# A minibinder against a PucR helix-turn-helix protein

The target is a PucR C-terminal helix-turn-helix domain-containing protein from Streptomyces.

Target sequence: MPHTTPPAPGGSSAPATLERLLSAVPADVRAVFSARTLRPLLPEHDRTGTLLHTLEVFLRHDASWSRTAAALRLHVNTVRYRIQRIEHLTGRDLTRLPHRLDLHAALLCRAGTAGGEA

Starting minibinder sequence: SEAERIQRAIDNGRGLLGYLEAQHARTAAADAEERPDLSREEQRRRERQLEEDREMINGFREGFEAFVDAAN

Predicted complex (target, then binder):
Amino acid sequence: MPHTTPPAPGGSSAPATLERLLSAVPADVRAVFSARTLRPLLPEHDRTGTLLHTLEVFLRHDASWSRTAAALRLHVNTVRYRIQRIEHLTGRDLTRLPHRLDLHAALLCRAGTAGGEA
Amino acid sequence: SEAERIQRAIDNGRGLLGYLEAQHARTAAADAEERPDLSREEQRRRERQLEEDREMINGFREGFEAFVDAAN
């Protein structure tokens, strides 16, 4: 090993870790999973992509409403409302880690393939 | 081979465990920043939800470690 330097900082490696795990799943399975999981947030329900983008930012900021609000330049109450809409539409509870894992995995699967529109 | 499939399962399980632990720690830190602005009832709800997630991770860790032990 020519280097003893640790890998990239942990915050930047967490999405890469999940992404690596998902890459072992066949592409068609990833596409079906992504489409089913995210369906209510896709253009037929949200043409602007606003809820999907809010979810992406929310998960990137460790499920923090205040950090998400700052990143989106919104009041925190607007973020809370959008998160509640996402929960209602997806049937997920975003205060729970297993539910956030499902949505995060679905977002990564969508970003990795053009065939995700099943 | 079966040996290769088992090793891949071990590597994937270790990766998932690490991801869950990291995500839980970051969520707990974010919650601590926001908790003083919440009602006492909401604070207790958040604390219970974090504990439930920690218990889920601990259960996964225990099962995974038993799987690794049996596979080796």

Every structure and binding outcome here comes from prediction, not measurement.

## Helix 1 side chains and the helix 2 aspartate

Does Y19P, in helix 1 of the starting design, make a better or a worse binder? A far worse one, by prediction. The binder's Y19 lies against target A14, L18 and L101 and hydrogen-bonds to target H104, whereas the proline variant cannot be placed reliably. Proline removes the aromatic ring and tends to break helices, and either could be responsible. The starting design remains the incumbent, the best so far and the basis of the next step.

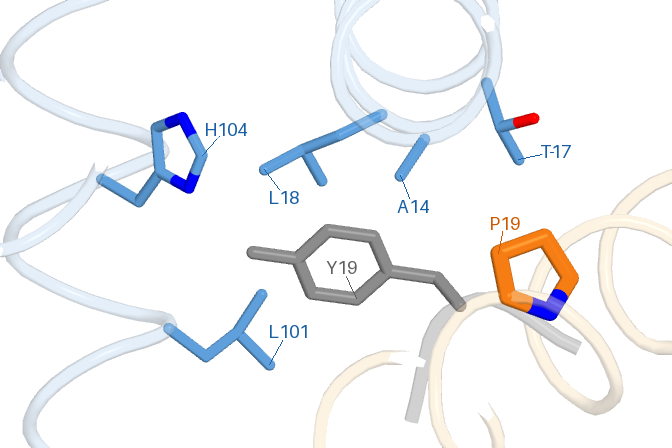
Y19P is laid onto the earlier pose near target A14, L18, L101 and H104, with the old side chain gray, the new one orange and target residues blue. These views use one predicted model apiece and draw its polar contacts as dashes; the text goes by what most predictions agree on, which may be fewer bonds.

Following E34I, at the end of helix 1, how does the binder compare with the incumbent? It is predicted to bind far worse. The glutamate hydrogen-bonds to target S64 and S66 and to the backbone of target W65 and S66. An isoleucine side chain can make none of these bonds, which may be why no convincing complex emerges.

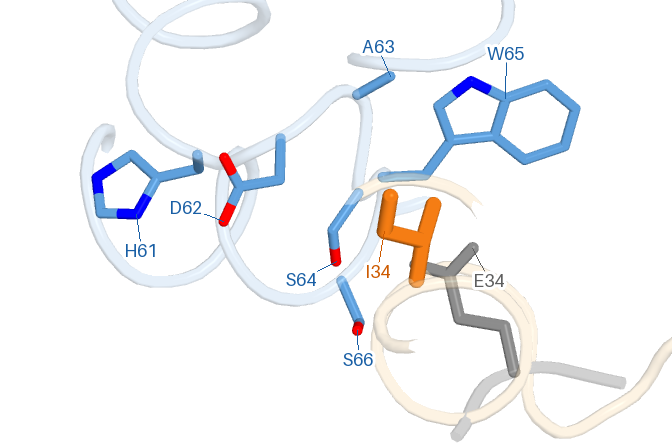
E34I is overlaid on the earlier pose beside target S64, W65 and S66.

What happens to binding when helix 1 carries T27A? It is expected to deteriorate sharply. The binder's T27 hydrogen-bonds to target R100, and alanine lacks the hydroxyl to do so. The variant's placement becomes uncertain even though alanine suits a helix, suggesting that this small polar contact matters.

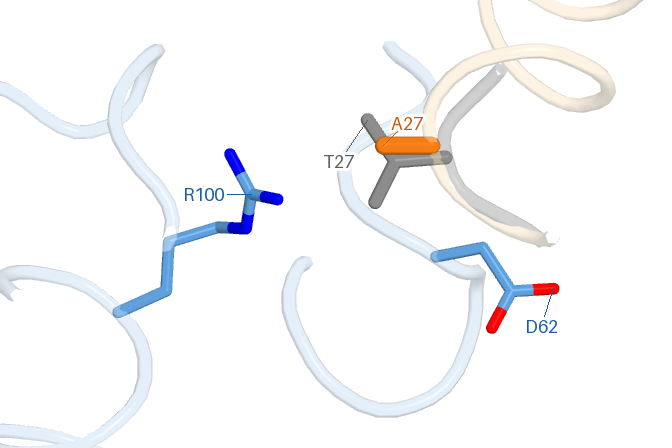
T27A is shown on the earlier pose with target D62 and R100.

Is predicted binding lower or higher after A30E in helix 1 and D53P in helix 2? Much lower. The binder's A30 only grazes target D62 and S64, but its D53 forms a salt bridge with target R96 and a hydrogen bond to the backbone of target L97. The variant has no dependable binding mode. Proline would remove those bonds and strain the helix, while E30 would bring negative charge near target D62, so either mutation could contribute.

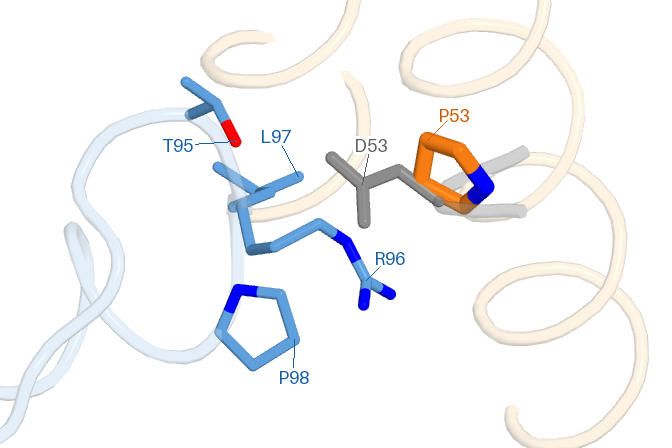
D53P is laid onto the earlier pose near target R96, L97 and P98.

## Helix 1 near target T17 and L21

Is the effect of G15L, in helix 1, on predicted affinity positive, negative or null? Positive. Glycine scarcely reaches target T17 and L21, while leucine rests against both, plausibly burying nonpolar surface and steadying the helix. The pose also shifts: binder L16 meets target L21, binder R26 meets target G11, and binder I57 leaves target L97. G15L is carried forward in the new incumbent.

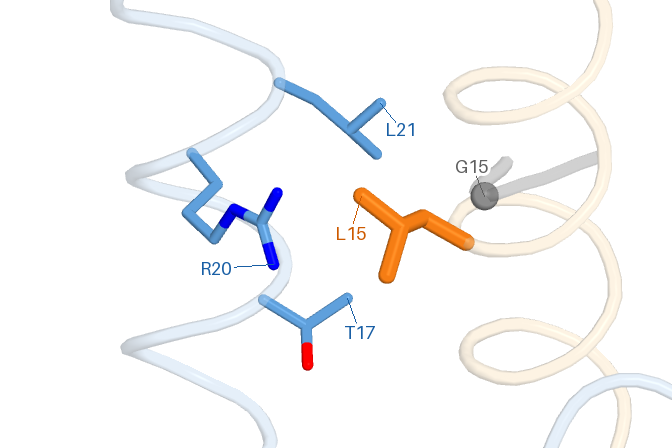
G15L appears with target T17, R20 and L21.

Would you expect G18Y in helix 1, with N72M at the binder's C terminus, to give a better or a worse binder? Neither; the prediction is comparable. The new Y18 touches target A8, while position 72 has no lasting contact before or after. Binder I57 regains target L97, and binder R26 loses target G11. An added contact need not bring an advantage, and neither mutation is kept.

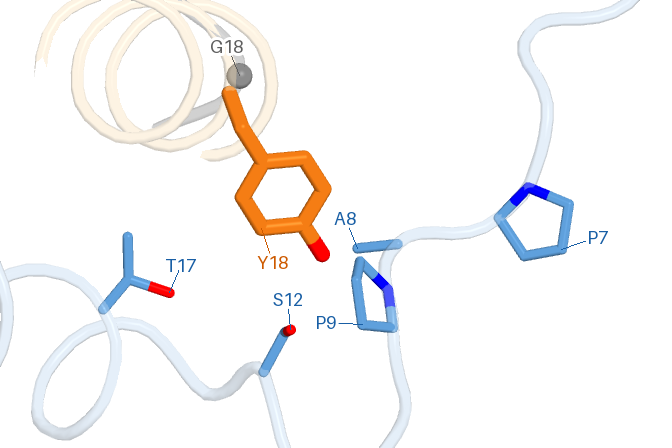
G18Y is shown near target P7, A8 and P9.

With L15H in helix 1 and D53S in helix 2, how does the binder compare with the incumbent? Its modelled binding is far worse. Histidine puts a more polar group where leucine meets target T17 and L21, and serine lacks the charge for the salt bridge to target R96. The variant cannot be positioned with confidence, and this step does not separate the two possible causes.

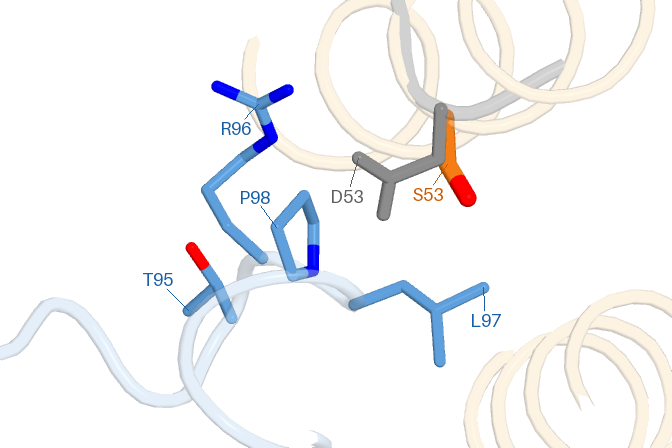
D53S is overlaid on the earlier pose beside target R96 and L97.

What becomes of binding when helix 1 carries both Y19T and E33D? It is predicted to fall steeply. Threonine is probably too small to cover target A14, L18 and L101 as tyrosine does. Aspartate keeps the charge of binder E33 but has less reach toward its salt-bridge partner, target R67. With no trustworthy structure for this complex, both explanations remain inferences.

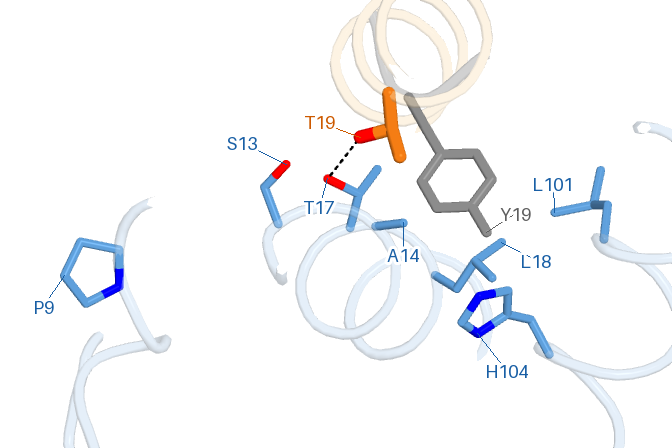
Y19T appears among target A14, L18, L101 and H104.

## Around target S64 and R96

Is computed binding lower or higher after A30V in helix 1 and E52L in helix 2? Higher. Valine settles against target S64, which alanine only brushes. Leucine gives up a salt bridge with target R96 but lies against that residue, whose long side chain offers some nonpolar surface. Elsewhere, binder Q23 gains contact with target L97, while binder Y19 loses its hydrogen bond to target H104, and binder R26 and E34 lose packing against target G11 and S66, respectively. A closer fit may outweigh these losses, though neither mutation can be credited alone. Both join G15L in the incumbent.

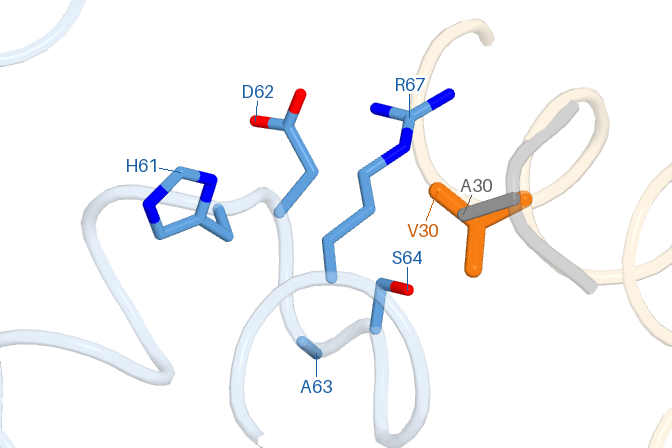
A30V is shown with target D62, S64 and R67.

Do E34I in helix 1 and M56N in helix 2 have a positive, negative or null effect on predicted affinity? A strongly negative one. Isoleucine again removes the hydrogen bonds to the target's S64 to S66 stretch, and a short, polar asparagine replaces the methionine resting on target P98. No reliable arrangement is found. Since E34I is already damaging alone, this step says little about position 56.

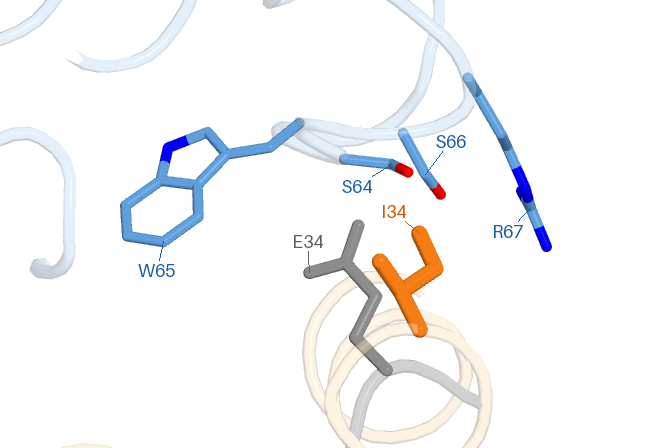
E34I is laid onto the earlier pose near target S64, W65, S66 and R67.

Do Y19T and R26N, both in helix 1, turn the incumbent into a better or a worse binder? A much worse one, as modelled. Threonine keeps contact with target A14 but loses target T17, L18 and L101, and asparagine hardly reaches target D62, where the arginine rests. Binder L15 also comes away from target R20 and L21. Although binder E34 gains packing against target W65, the shorter side chains together appear to loosen helix 1 from the target.

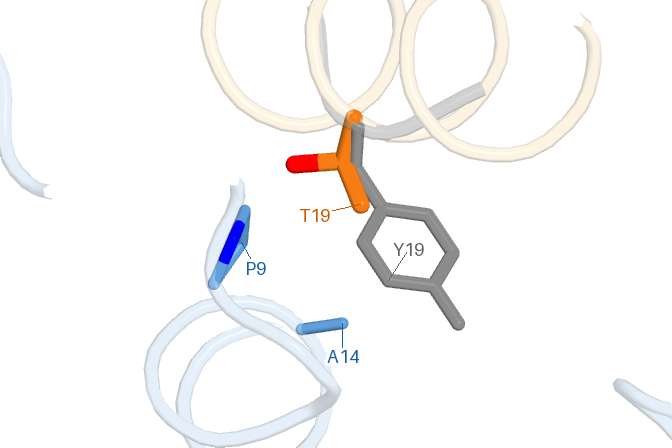
Y19T is shown near target P9 and A14, with the old binder laid onto the new pose.

Following E42V and L52Y, both in helix 2, how does the binder stand against the incumbent? It is predicted to bind comparably. Valine makes fuller contact with target W65 than the glutamate does, and tyrosine lies against target R96 as leucine does. Position 52 seems to tolerate either bulky side chain, but the contacts do not explain why the extra packing brings no gain. The incumbent stays.

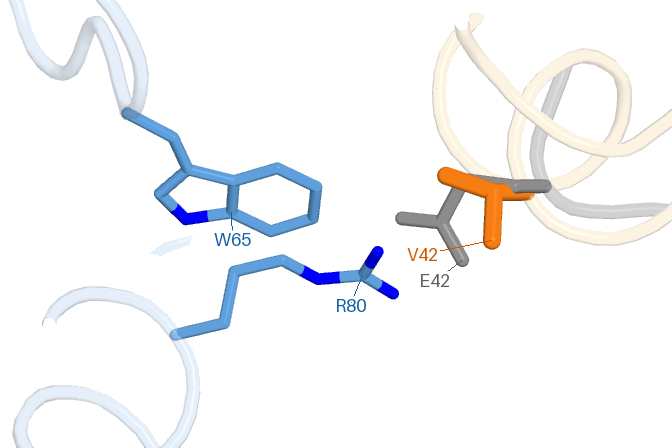
E42V appears beside target W65 and R80.

What happens when helix 2 carries D53E alone? Predicted binding deteriorates severely. Glutamate preserves the charge and adds just one methylene, yet the binder no longer has a well-defined position. The aspartate engages both the side chain of target R96 and the backbone of target L97, so its exact reach probably matters. A backbone partner has little freedom to follow a displaced carboxylate.

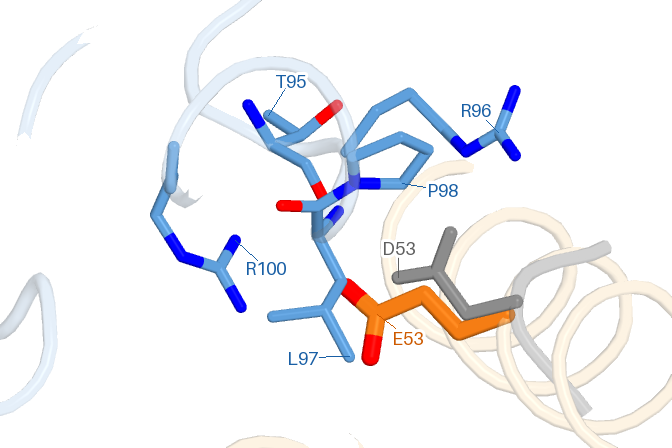
D53E is overlaid on the earlier pose with target R96, L97 and R100.

Is expected binding lower or higher after Q23R in helix 1? Far lower. The incumbent's glutamine sits against target L97, while the arginine variant yields no credible placement. A longer, positively charged side chain may be hard to accommodate beside that leucine, although no specific clash is established.

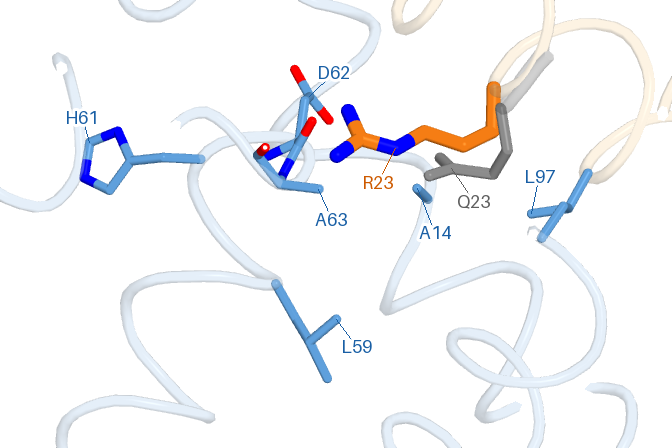
Q23R is laid onto the earlier pose among target A14, L59, D62 and L97.

## The flanks and centre of the interface

Is the effect of L15G, which restores glycine in helix 1, positive, negative or null? Negative, for predicted affinity. The incumbent's leucine lies against target R20 and L21, whereas glycine only skims target T17 and L21. This mirrors the G15L step and suggests that leucine remains useful alongside V30 and L52, so it stays.

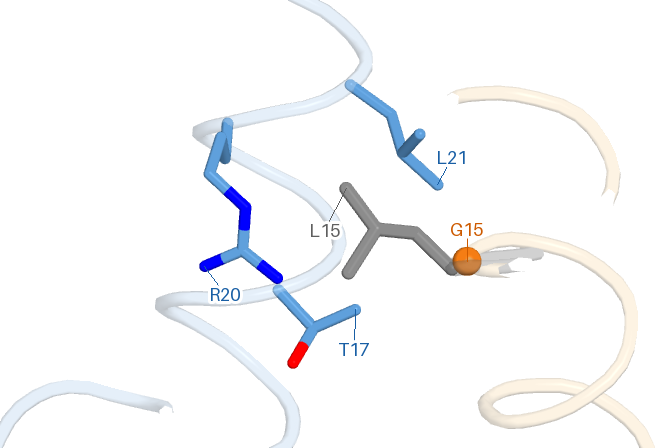
L15G is shown with target T17, R20 and L21.

Would R46S and D53L, both in helix 2, make a better or a worse binder? A far worse one, according to the prediction. Binder R46 has only a glancing contact with target W65, while leucine at 53 cannot reproduce the salt bridge to target R96 or the hydrogen bond to the target's L97 backbone. The resulting pose is uncertain. D53L is the likelier cause given the D53E result, but it is not tested alone.

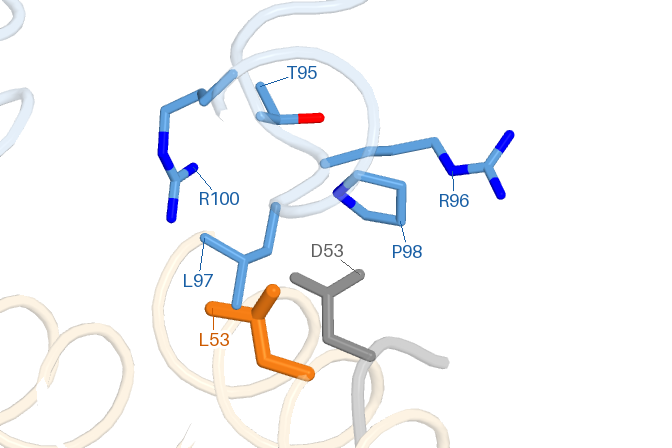
D53L appears near target T95, R96, L97 and P98.

After Q49S in helix 2, how does the binder compare with the incumbent? It is predicted to bind better. The glutamine hydrogen-bonds to target D93 and lies against target T95 and R96; serine instead both touches and hydrogen-bonds to T95. A turn away, binder R45 gains a salt bridge with target E87 and contact with target T95. The smaller side chain may give that arginine room to engage. Q49S is carried forward in the incumbent.

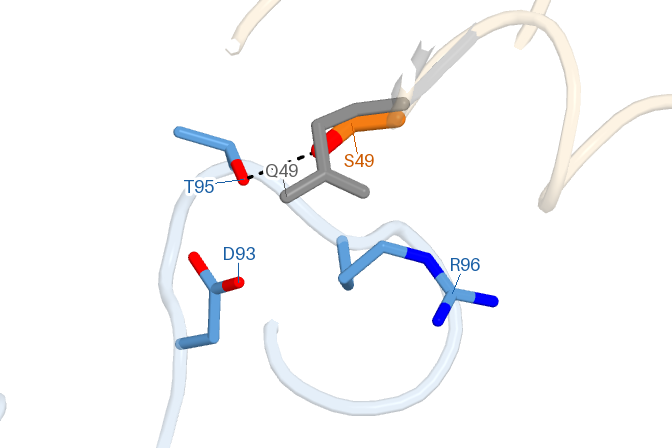
Q49S is shown beside target D93, T95 and R96.

What happens to binding when helix 1 carries E34W? It is expected to weaken. Tryptophan rests against target S66 but loses the glutamate's hydrogen bonds to the target's S64 to S66 stretch. The setback is milder than with isoleucine in earlier designs, perhaps because the ring recovers some contact, but bulk seems a poor substitute for these polar bonds. E34 stays.

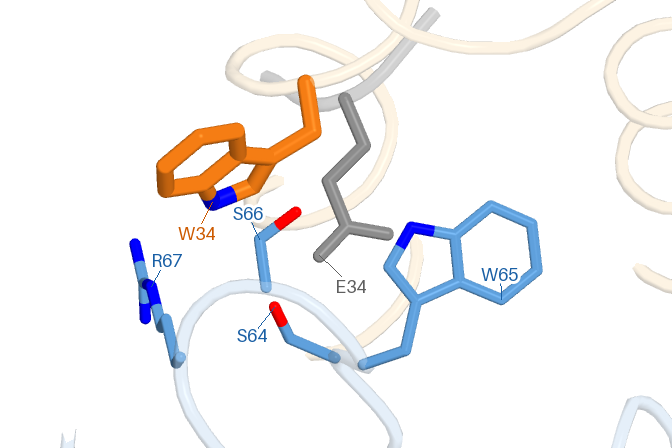
E34W appears with target S64, W65, S66 and R67.

Is modelled binding lower or higher after Y19H in helix 1? Neither; it is essentially the same. Histidine keeps contact with target A14, T17 and L18, though not with target L101. Set beside the proline and threonine variants, this suggests that a flat ring covering the patch matters more than tyrosine's hydroxyl. The incumbent retains Y19.

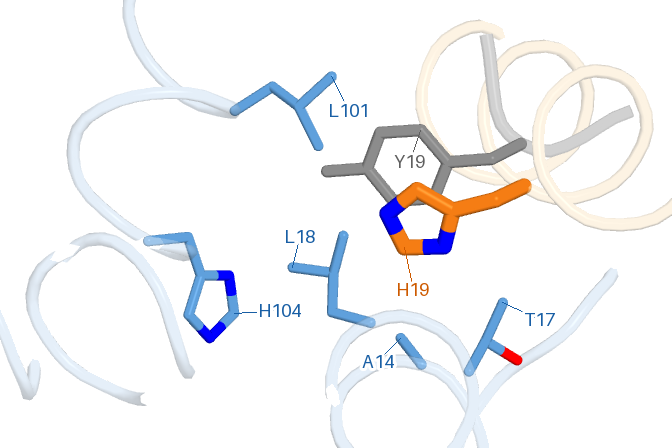
Y19H is shown among target A14, T17, L18, L101 and H104.

## The whole interface

The best design overall carries G15L, A30V, Q49S and E52L. It is predicted to bind far better than the start, with a confidently modelled interface.

Final sequence: SEAERIQRAIDNGRLLLGYLEAQHARTAAVDAEERPDLSREEQRRRERSLELDREMINGFREGFEAFVDAAN

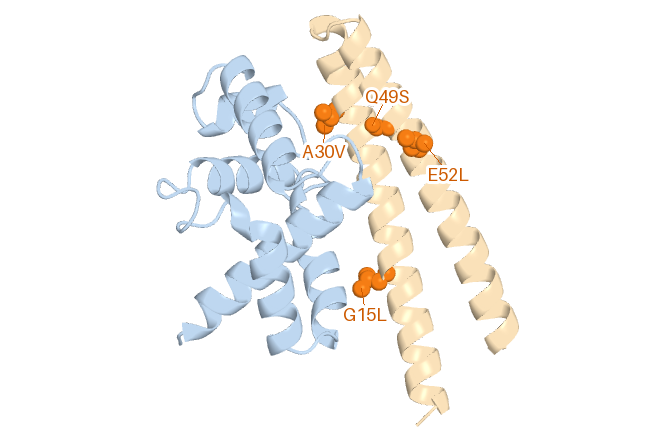
The whole final complex shows the target in pale blue and the binder in pale orange, with the side chains that differ from the start as orange spheres.

What does this target want from a binder? The predictions favor precisely placed polar groups: binder E34 against the target's S64 to S66 stretch, binder D53 against target R96 and the L97 backbone, and the hydroxyl of binder T27 toward target R100. Along helix 1, they favor leucine at 15 beside target L21, a tyrosine or histidine ring at 19 over target A14, T17 and L18, and glutamine over arginine at 23. On helix 2, they favor a small serine at 49 beside target T95, with binder R45 reaching target E87. Valine at 30 and leucine at 52 are favored as a pair.

The predictions argue against proline in these helices, glycine at 15, alanine at 27 and hydrophobic replacements for E34. They also favor leaving D53 alone, since even glutamate fares far worse there.